# Tuning an antibody against Immunity protein 50

Target, Immunity protein 50 from Flavobacteriales (possibly one domain of it): MKMNLSELILERKISDIKIGDNLNHNIEIIKEEEGDIPCIAGFYIRDYFFEIIVAKGIVVGIQFDFQYETRELSFLKFGDVEIVLSENTSLKNFKNFLDKVDIEFETVESKLESTKVILKKSNSSFYFDDENFKLFKLRVF

Starting antibody Fv: VH: QVQLKESGPGILQPSQTLSLTCSFSGFSLSFKLFAASWIRQPSGKGLEWLAHIYSDDSAYYNPSLKSRLKISKDTSNNQVFLKITSVDTADTATYYCVQQPGVYWGQGTSVTVSS VL: DIVLTQSPGSLAVSLGQRATISCRASESYSDNKKMAIHWYQQKPGQPPKLLIYRNSNRVSGIPDRFSGSGSRTDFTLTINPVEADDVATYYCQQNKDGQMTFGAGTKLEIK

The two are predicted to dock like this:
């Protein structure tokens, strides 16, 4: 069963968790804050695992790693246009989708690390491997 | 502050149904991002996963035991349940409930199936 | 189903030395996929305690002498230096499609 990620991208929230809000749920803390590295909490929506980035009790990000997902894949849908998001989604096809749905983005390249496509309105970053140009991570701040 | 506590019958006879309860405190099962598991461990042996339940009542089971397992929850009472039908001595173990992704474990409840 | 094979079944290590525990998965994923291995410590009479999630990420409060590494089918938990408090059984664990499996465990003792 596919997961729709449009709400996360468009509204910077998933289920009852919204970026900018206080984390007022007893969510399992996996990694405590260390210096400038924020706290990581983990949770499931059905059997999809998400990480919540928490700083000083505030939700500052939500992230998802496509390379650990082995089931039916996530998707984005805007109006009648959709794209399947998976570890096989290419940078080129993703950018073509964004153009088709008229979503503004910028591309940031880091040598020998990743190419990041940023949806600036929602501060969503999609990370693509710099060798095979396939999607591996979504991070919403 | 999240605490899990298992309870069960302690001892039962073969062919009976094992009923286990996991009670949560410091956490509400009405939270829509909830996942809980049952895992067992026979004395001196390894860990065996039994089942998961999610907030929408989706359930996943160990395939080798699936026909005998039922996981459920009571959101208003903050409890998760496991039933194992037709028990035998191989079901003798300590039973743990765990809030996924696995930082919060109960202390376990010992179950002995004796003839 | 993925079978996780741990080795050795037990080991004895002197205080201050390195302990290395192996976990091998029966299958590998495609090149674009990662297997997530989680590591637990279980001391006698206690429930398991999560040490490492997703191969190499140390859980809060876990000393940096515990580290995880590996990829594809071969994963390793390293304890360096070994301290007396590390006497325990260690388990690797994975999830695939919501189905969880554990390795058989490795007992660590101090010599």
């Amino acid at each position: 069963m596919k997961m729709n990620l449009s709400e996360l991208i468009l509204e910077r929230k998933i289920s009852d968790i919204k970026i900018g809000d206080n984390l007022n749920h007893n969510i399992e803390i996996i990694k405590e804050e260390e210096g400038d590295i924020p706290c990581i909490a983990g949770f499931y929506i059905r059997d999809y695992f998400f990480e919540i980035i928490v700083a000083k009790g505030i939700v500052v990000g939500i992230q998802f790693d496509f390379q650990y997902e082995t089931r039916e894949l996530s998707f984005l849908k805007f109006g009648d246009v959709e794209i399947v998001l998976s570890e096989n989604t290419s940078l080129k096809n993703f950018k073509n989708f964004l153009d088709k749905v008229d979503i503004e983005f910028e591309t940031v390249e880091s040598k020998l690390e990743s190419t990041k496509v940023i949806l600036k309105k929602s501060n969503s970053s999609f990370y693509f491997d710099d060798e095979n140009f396939k999607l591996f991570k979504l991070r919403v701040f | 502050q999240v605490q899990l506590k298992e309870s069960g019958p302690g001892i039962l006879q073969p062919s009976q149904t094992l009923s286990l309860t996991c009670s949560f405190s410091g956490f509400s099962l009405s939270f829509k991002l909830f996942a809980a598991s049952w895992i067992r461990q026979p004395s001196g042996k390894g860990l065996e996963w039994l089942a998961h339940i999610y907030s929408d009542d989706s359930a996943y089971y160990n395939p080798s035991l699936k026909s005998r397992l039922k996981i459920s929850k009571d959101t208003s009472n903050n409890q998760v349940f496991l039933k194992i039908t037709s028990v035998d001595t191989a079901d003798t173990a300590t039973y743990y409930c765990v809030q996924q992704p696995g930082v919060y474990w109960g202390q376990g409840t010992s179950v002995t199936v004796s003839s | 189903d993925i079978v996780l094979t741990q080795s050795p079944g037990s080991l004895a290590v002197s205080l201050g030395q390195r302990a290395t525990i192996s976990c091998r998965a029966s299958e590998s994923y495609s090149d674009n996929k990662k297997m997530a291995i989680h590591w637990y410590q279980q001391k006698p009479g206690q429930p398991p305690k999560l040490l490492i999630y997703r191969n190499s990420n140390r859980v809060s409060g876990i000393p940096d002498r515990f580290s995880g590494s590996g990829s594809r089918t071969d994963f390793t938990l390293t304890i360096n230096p070994v301290e007396a408090d590390d006497v325990a059984t260690y388990y690797c664990q994975q999830n695939k499609d919501g189905q969880m499996t554990f390795g058989a465990g490795t007992k660590l003792e101090i010599k």

The site combined strands and loops. The target's strands offered Phe43, Tyr44, Ile45 and Phe49 for packing, along with acidic Glu51. Its loops added Ile30, Tyr68 and many polar residues, including Asn26, Glu28, Arg46, Asp47, Arg71 and Glu87.

All structures and binding outcomes here were computed, not measured. Antibody residues are numbered sequentially along each chain, and each round began from the best design so far.

## Round 1: Light-chain Asp97 and Gly98

Given light-chain p.Asp97Trp and p.Gly98Asp in CDR-L3, binding was predicted to drop. Trp97 still lay against target Arg71 but traded a hydrogen bond to Thr70 for one to Glu69. Asp98 formed a salt bridge with target Arg71, yet also sat close to Asp47, where like charges may have repelled. Neither mutation was kept.

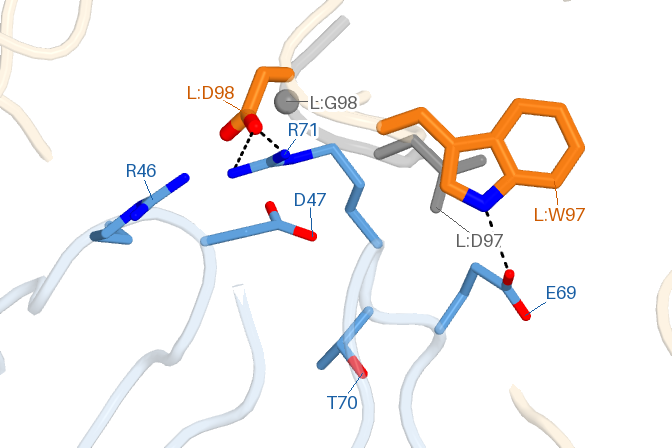
Light-chain p.Asp97Trp and p.Gly98Asp, with old side chains in gray, new ones in orange, and target residues including Asp47, Glu69, Thr70 and Arg71 in blue. Here and below, any dashes link polar atoms that lie close in one sampled model; the discussion ignores those that don't recur across predictions.

## Round 2: Heavy-chain Phe31 and Lys32

When heavy-chain p.Phe31Trp and p.Lys32His were applied in CDR-H1, binding was expected to weaken sharply. Trp31 kept contact with target Ile27, reached Asn26 and hydrogen-bonded to Asp16, while position 32 remained peripheral. However, heavy-chain Ala35 and Tyr54 both lost their packing against target Tyr44, which may have outweighed those gains. The pair was discarded.

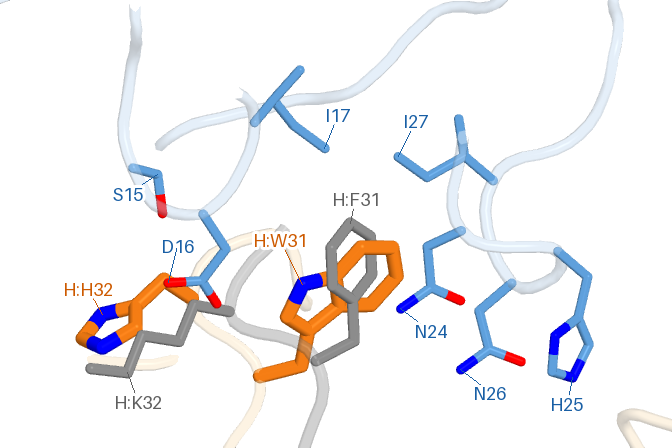
Heavy-chain p.Phe31Trp and p.Lys32His beside target Ser15, Asp16, Asn26 and Ile27.

## Round 3: Light-chain Met35

Incorporating light-chain p.Met35Ile was predicted to boost affinity, and it was carried forward. Both side chains only grazed target Tyr68, so direct contact did not explain the gain. The branched isoleucine may have adjusted CDR-L1, since light-chain Asn32 gained a backbone hydrogen bond to target Gln67 and contact with Lys134.

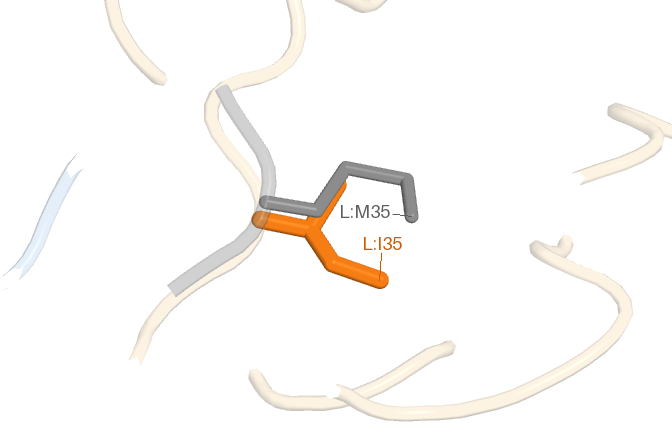
Light-chain p.Met35Ile, with no target residue near enough to be drawn.

## Round 4: Heavy-chain Lys32 and light-chain Ile35

With heavy-chain p.Lys32Ser and light-chain p.Ile35Ala, the modelled interface was far worse than that of the best design so far. Ser32 hydrogen-bonded to target Ser15 and Asp16, which lysine had only brushed, but neighbouring heavy-chain Phe31 left target Asn24 and Asn26 for Ile17 and His25. The small Ala35, still at the fringe, may also have supported its loop less well. Both were dropped.

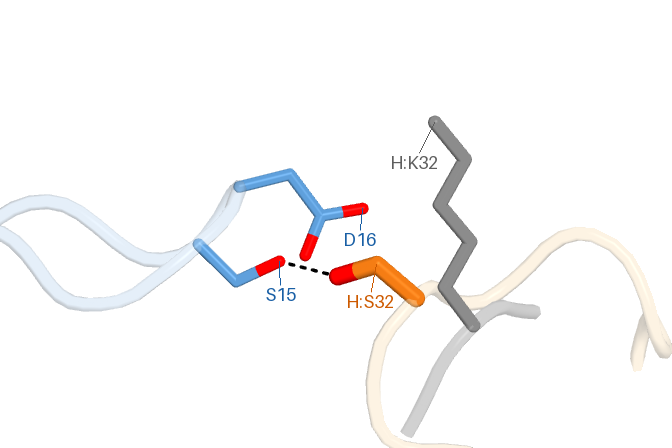
Heavy-chain p.Lys32Ser beside target Ser15 and Asp16.

## Round 5: Heavy-chain Ala35 and light-chain Tyr53

Given heavy-chain p.Ala35Leu and light-chain p.Tyr53Arg, predicted binding fell steeply. Ala35 in CDR-H1 had rested against target Tyr44, while framework Tyr53 had touched target Ile30 and hydrogen-bonded to Glu51. The variant could not be placed reliably on the target, leaving its contacts unknown, and it was set aside.

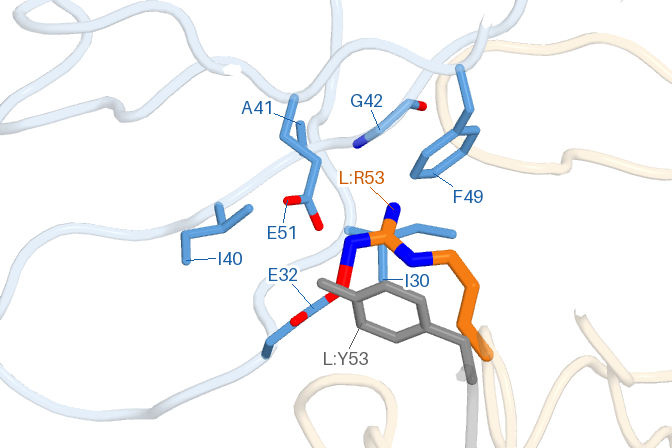
Light-chain p.Tyr53Arg with target residues including Ile30, Phe49 and Glu51.

## Round 6: Heavy-chain Ala35 and Tyr54

When heavy-chain p.Ala35Leu was paired with heavy-chain p.Tyr54Gln, the interaction was expected to weaken greatly. Tyr54 in CDR-H2 had lain against target Tyr44, Arg46 and Asp47. No dependable binding arrangement emerged, and the pair was rejected. Leucine may have been too bulky for position 35 in both attempts, but it was never tested alone.

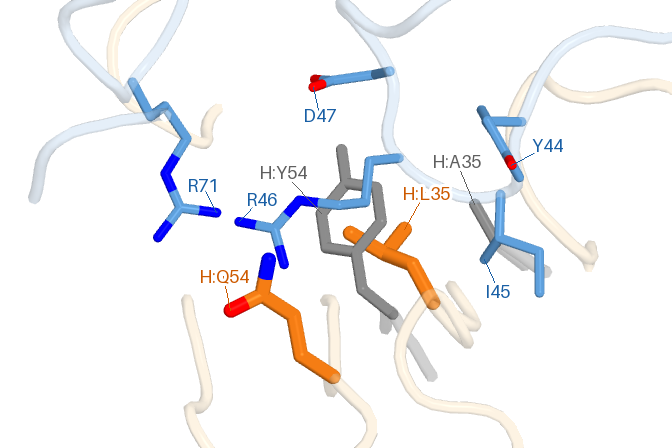
Heavy-chain p.Tyr54Gln and p.Ala35Leu near target Tyr44, Arg46 and Asp47.

## Round 7: Heavy-chain Ser28 and Tyr60

Incorporating heavy-chain p.Ser28Asp and p.Tyr60Leu was predicted to leave affinity about level. Position 28 in CDR-H1 bonded to target Asn26 through its backbone with either side chain. Leu60 in CDR-H2 gave up tyrosine's hydrogen bonds to target Asp47 and Arg71, perhaps offset by gains such as a salt bridge from light-chain Arg58 to target Glu34. Neither mutation was adopted.

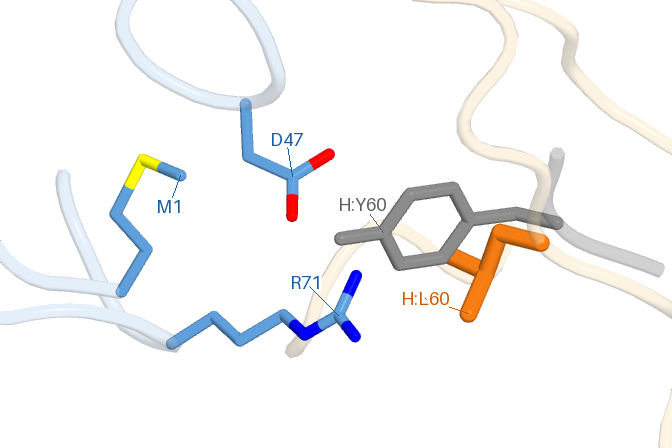
Heavy-chain p.Tyr60Leu with target Met1, Asp47 and Arg71.

## Round 8: Light-chain Tyr53

For light-chain p.Tyr53His, the computed interface was worse than that of the best design so far. Histidine engaged target Tyr44 and Phe49 instead of Ile30 and Glu51, and the antibody shifted on the target. The shorter side chain probably could not reproduce tyrosine's combination of ring packing and a hydroxyl reaching the acid. Tyrosine stayed.

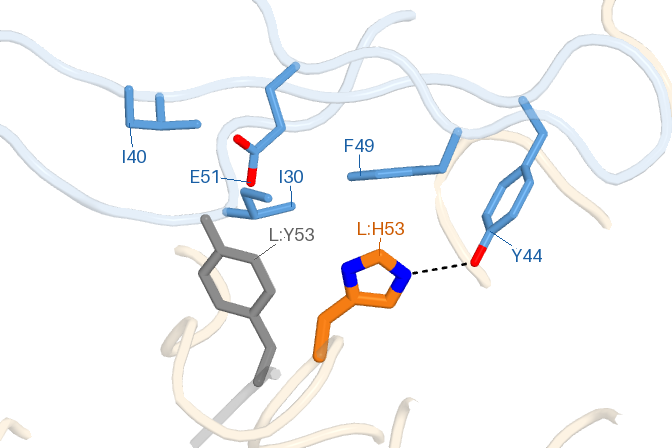
Light-chain p.Tyr53His among target Ile30, Tyr44, Phe49 and Glu51.

## Round 9: Light-chain Tyr53 and Arg54

Given light-chain p.Tyr53Leu and p.Arg54Trp, binding was predicted to drop sharply. Arg54 in CDR-L2 had packed against target Phe49 and Tyr68 and formed a salt bridge with Glu51. The mutations thus removed two polar partners of that glutamate, a plausible cost, although the variant's placement was too uncertain to inspect. Both were discarded.

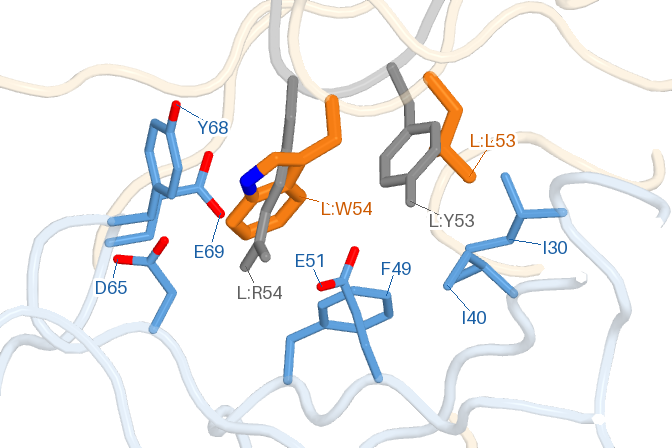
Light-chain p.Arg54Trp and p.Tyr53Leu laid onto the earlier design's pose, near target Ile30, Phe49, Glu51 and Tyr68.

## Round 10: Heavy-chain Pro101 and Tyr104

When heavy-chain p.Pro101Glu and p.Tyr104Phe were applied in CDR-H3, contact with the target was expected to weaken. Proline had nestled against target Glu28, Ile30 and Phe49, a partly greasy, partly acidic patch that probably suited glutamate poorly. Glu101 lay against target Tyr44 instead. Phe104 still touched target Glu28 but lacked the earlier backbone hydrogen bond. Neither was retained.

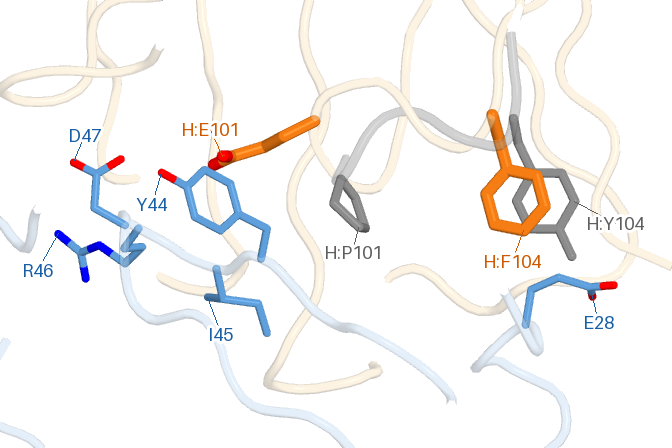
Heavy-chain p.Pro101Glu and p.Tyr104Phe, with the old binder laid onto the new pose, near target Glu28 and Tyr44.

## Round 11: Heavy-chain Phe31 and light-chain Asn32

Incorporating heavy-chain p.Phe31Met and light-chain p.Asn32Glu was predicted to reduce affinity greatly. Phe31 had covered target Asn24, Asn26 and Ile27, while Asn32 in CDR-L1 had hydrogen-bonded to target Asn88, Asn132 and the Glu87 backbone. Glutamate lacks the amide's hydrogen-bond donor and might have been repelled by Glu87, but there was no trustworthy complex to check. The pair was dropped.

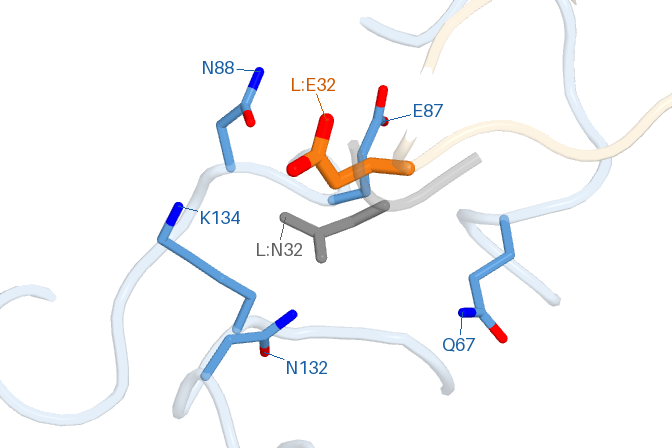
Light-chain p.Asn32Glu with target Gln67, Glu87, Asn88, Asn132 and Lys134.

## Round 12: Heavy-chain Leu33 and Gln100

With heavy-chain p.Leu33Ile and p.Gln100Arg, the modelled interface was better than that of the best design so far, and both were kept. Ile33 in CDR-H1 held on to target Ile17 and Phe43 while exchanging Ile45 for Ser15. Arg100 in CDR-H3 preserved glutamine's packing against target Tyr44 and added a hydrogen bond to it.

Target Arg46 also gained a salt bridge with heavy-chain Asp56, and its backbone a hydrogen bond with heavy-chain Tyr54. These polar links may have driven the gain, though neither mutation could be credited alone.

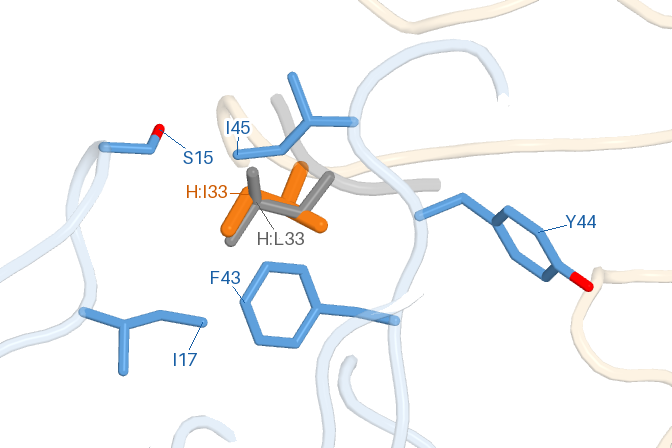
Heavy-chain p.Leu33Ile among target Ser15, Ile17, Phe43 and Ile45.

## Round 13: Light-chain Asp97 and Gly98

Given light-chain p.Asp97Ile and p.Gly98Lys, predicted binding fell a long way, and neither was kept. Ile97 maintained contact with target Arg71, while Lys98 leaned on target Asp47 and formed a salt bridge with Glu72. These contacts did not explain the loss. As in round 1, replacing a flexible glycine may have strained the loop, or the aspartate may have mattered.

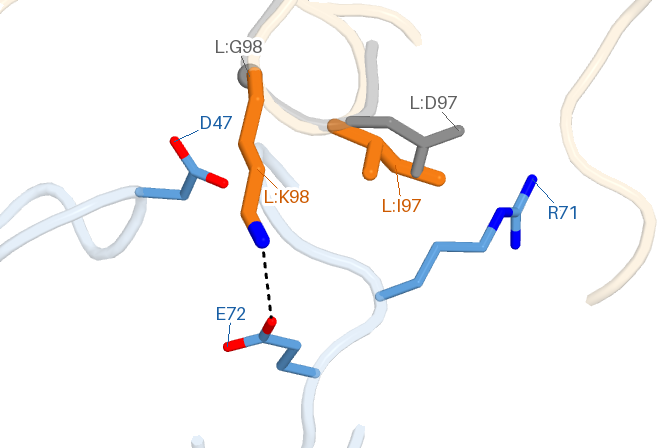
Light-chain p.Asp97Ile and p.Gly98Lys beside target Asp47, Arg71 and Glu72.

## Round 14: Heavy-chain Ser58 and Tyr104

When heavy-chain p.Ser58Glu and p.Tyr104Arg were applied, binding was expected to strengthen, and both were carried forward. Glu58 in CDR-H2 packed against target Arg46, which serine had scarcely reached. Arg104 kept tyrosine's contact with target Glu28, added a backbone hydrogen bond to it, and bonded to the backbones of His25 and Asn26. Each new residue faced an opposite charge, so either or both may have helped.

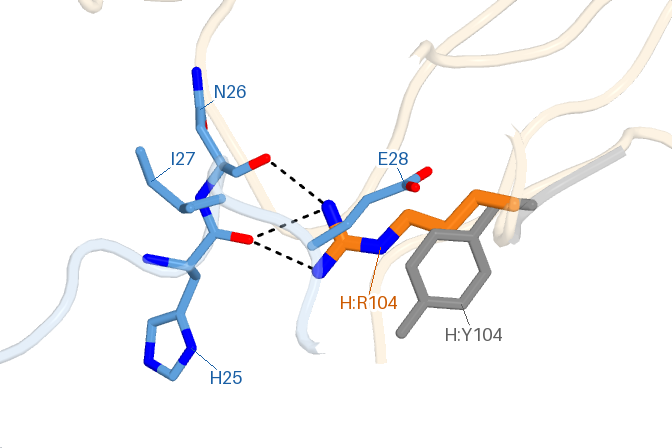
Heavy-chain p.Tyr104Arg beside target His25, Asn26, Ile27 and Glu28.

## Round 15: Heavy-chain Ile33 and light-chain Tyr53

For heavy-chain p.Ile33Leu with light-chain p.Tyr53Leu, the computed interface was far worse than that of the best design so far. Leu33 kept most of isoleucine's contacts but lost target Ile27. Leu53 touched target Ile30 and Phe49 but could not hydrogen-bond to Glu51. That missing bond was a plausible cause, though the two effects could not be separated. Both were rejected.

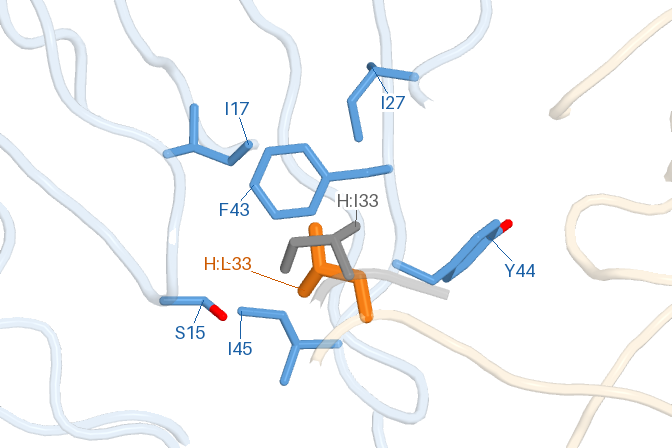
Heavy-chain p.Ile33Leu among target Ile17, Ile27, Phe43 and Ile45.

## Round 16: Heavy-chain Tyr54 and Arg104

Given heavy-chain p.Tyr54Asn and p.Arg104Tyr, binding was predicted to drop steeply. The short Asn54 hardly reached target Arg46, losing both the packing and the bond to its backbone. Tyr104 still touched target Glu28 but gave up the hydrogen bonds along that loop. Two anchors seemed to loosen at once, and the pair was discarded.

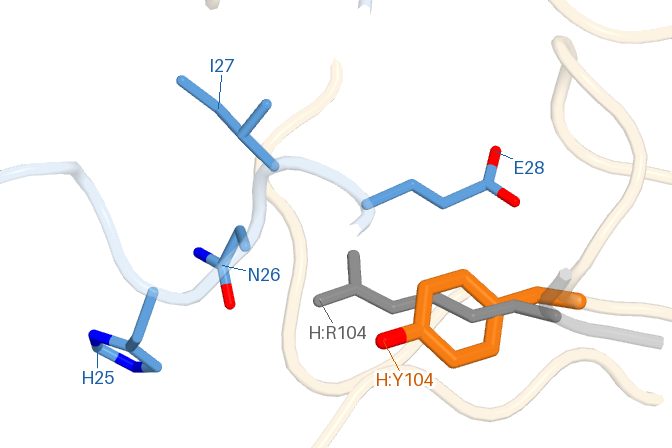
Heavy-chain p.Arg104Tyr beside target His25, Asn26, Ile27 and Glu28.

## Round 17: Heavy-chain Tyr54

When heavy-chain p.Tyr54Leu was applied alone, the interaction was expected to weaken greatly. Leucine still packed against target Arg46 but had no hydroxyl for its backbone, and the salt bridge from heavy-chain Asp56 disappeared too. Hydrophobic contact alone was apparently insufficient here, and tyrosine stayed.

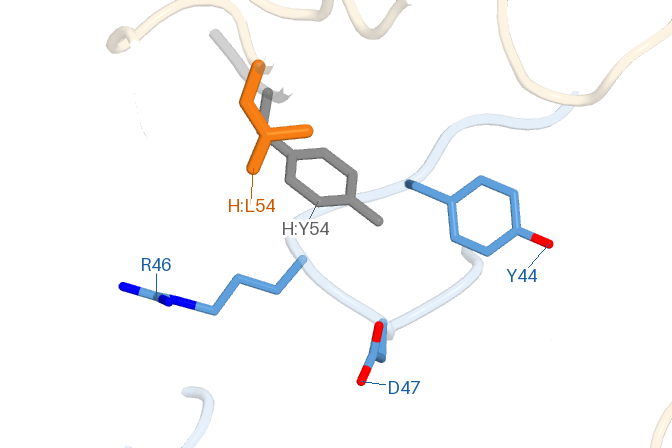
Heavy-chain p.Tyr54Leu near target Tyr44, Arg46 and Asp47.

## The final design

The best design overall came from round 14: VH: QVQLKESGPGILQPSQTLSLTCSFSGFSLSFKIFAASWIRQPSGKGLEWLAHIYSDDEAYYNPSLKSRLKISKDTSNNQVFLKITSVDTADTATYYCVQRPGVRWGQGTSVTVSS VL: DIVLTQSPGSLAVSLGQRATISCRASESYSDNKKIAIHWYQQKPGQPPKLLIYRNSNRVSGIPDRFSGSGSRTDFTLTINPVEADDVATYYCQQNKDGQMTFGAGTKLEIK

It carried light-chain p.Met35Ile and heavy-chain p.Leu33Ile, p.Ser58Glu, p.Gln100Arg and p.Tyr104Arg. It was predicted to bind far better than the starting antibody, with a confidently modelled interface.

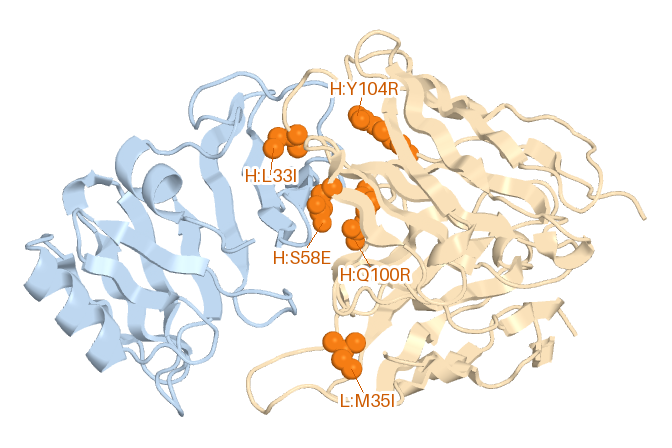
The final complex, with the target in pale blue, the antibody in pale orange and the side chains that differ from the start as orange spheres.

## What this target wants from a binder

The predictions favored packing reinforced by hydrogen bonds. The clearest cases were two tyrosines: light-chain Tyr53 against target Ile30 and Glu51, and heavy-chain Tyr54 against target Arg46. Every variant replacing either fared worse, including a single mutation at each.

On the heavy chain, the predictions favored Ile33 at the hydrophobic patch around target Phe43, Arg100 at target Tyr44, acidic Glu58 near target Arg46, and basic Arg104 along the target loop from His25 to Glu28. These arrived in pairs, so their individual value remained uncertain. Light-chain Ile35 helped on its own, probably indirectly.

Paired mutations also suggested keeping heavy-chain Phe31, a small Ala35 and Pro101 for packing, light-chain Asn32 and Arg54 for polar contacts, and light-chain Asp97 and Gly98 in CDR-L3. The predictions argued against placing new acids beside the target's acids, trading the two anchoring tyrosines for smaller side chains, or gaining a local hydrogen bond at the expense of packing nearby.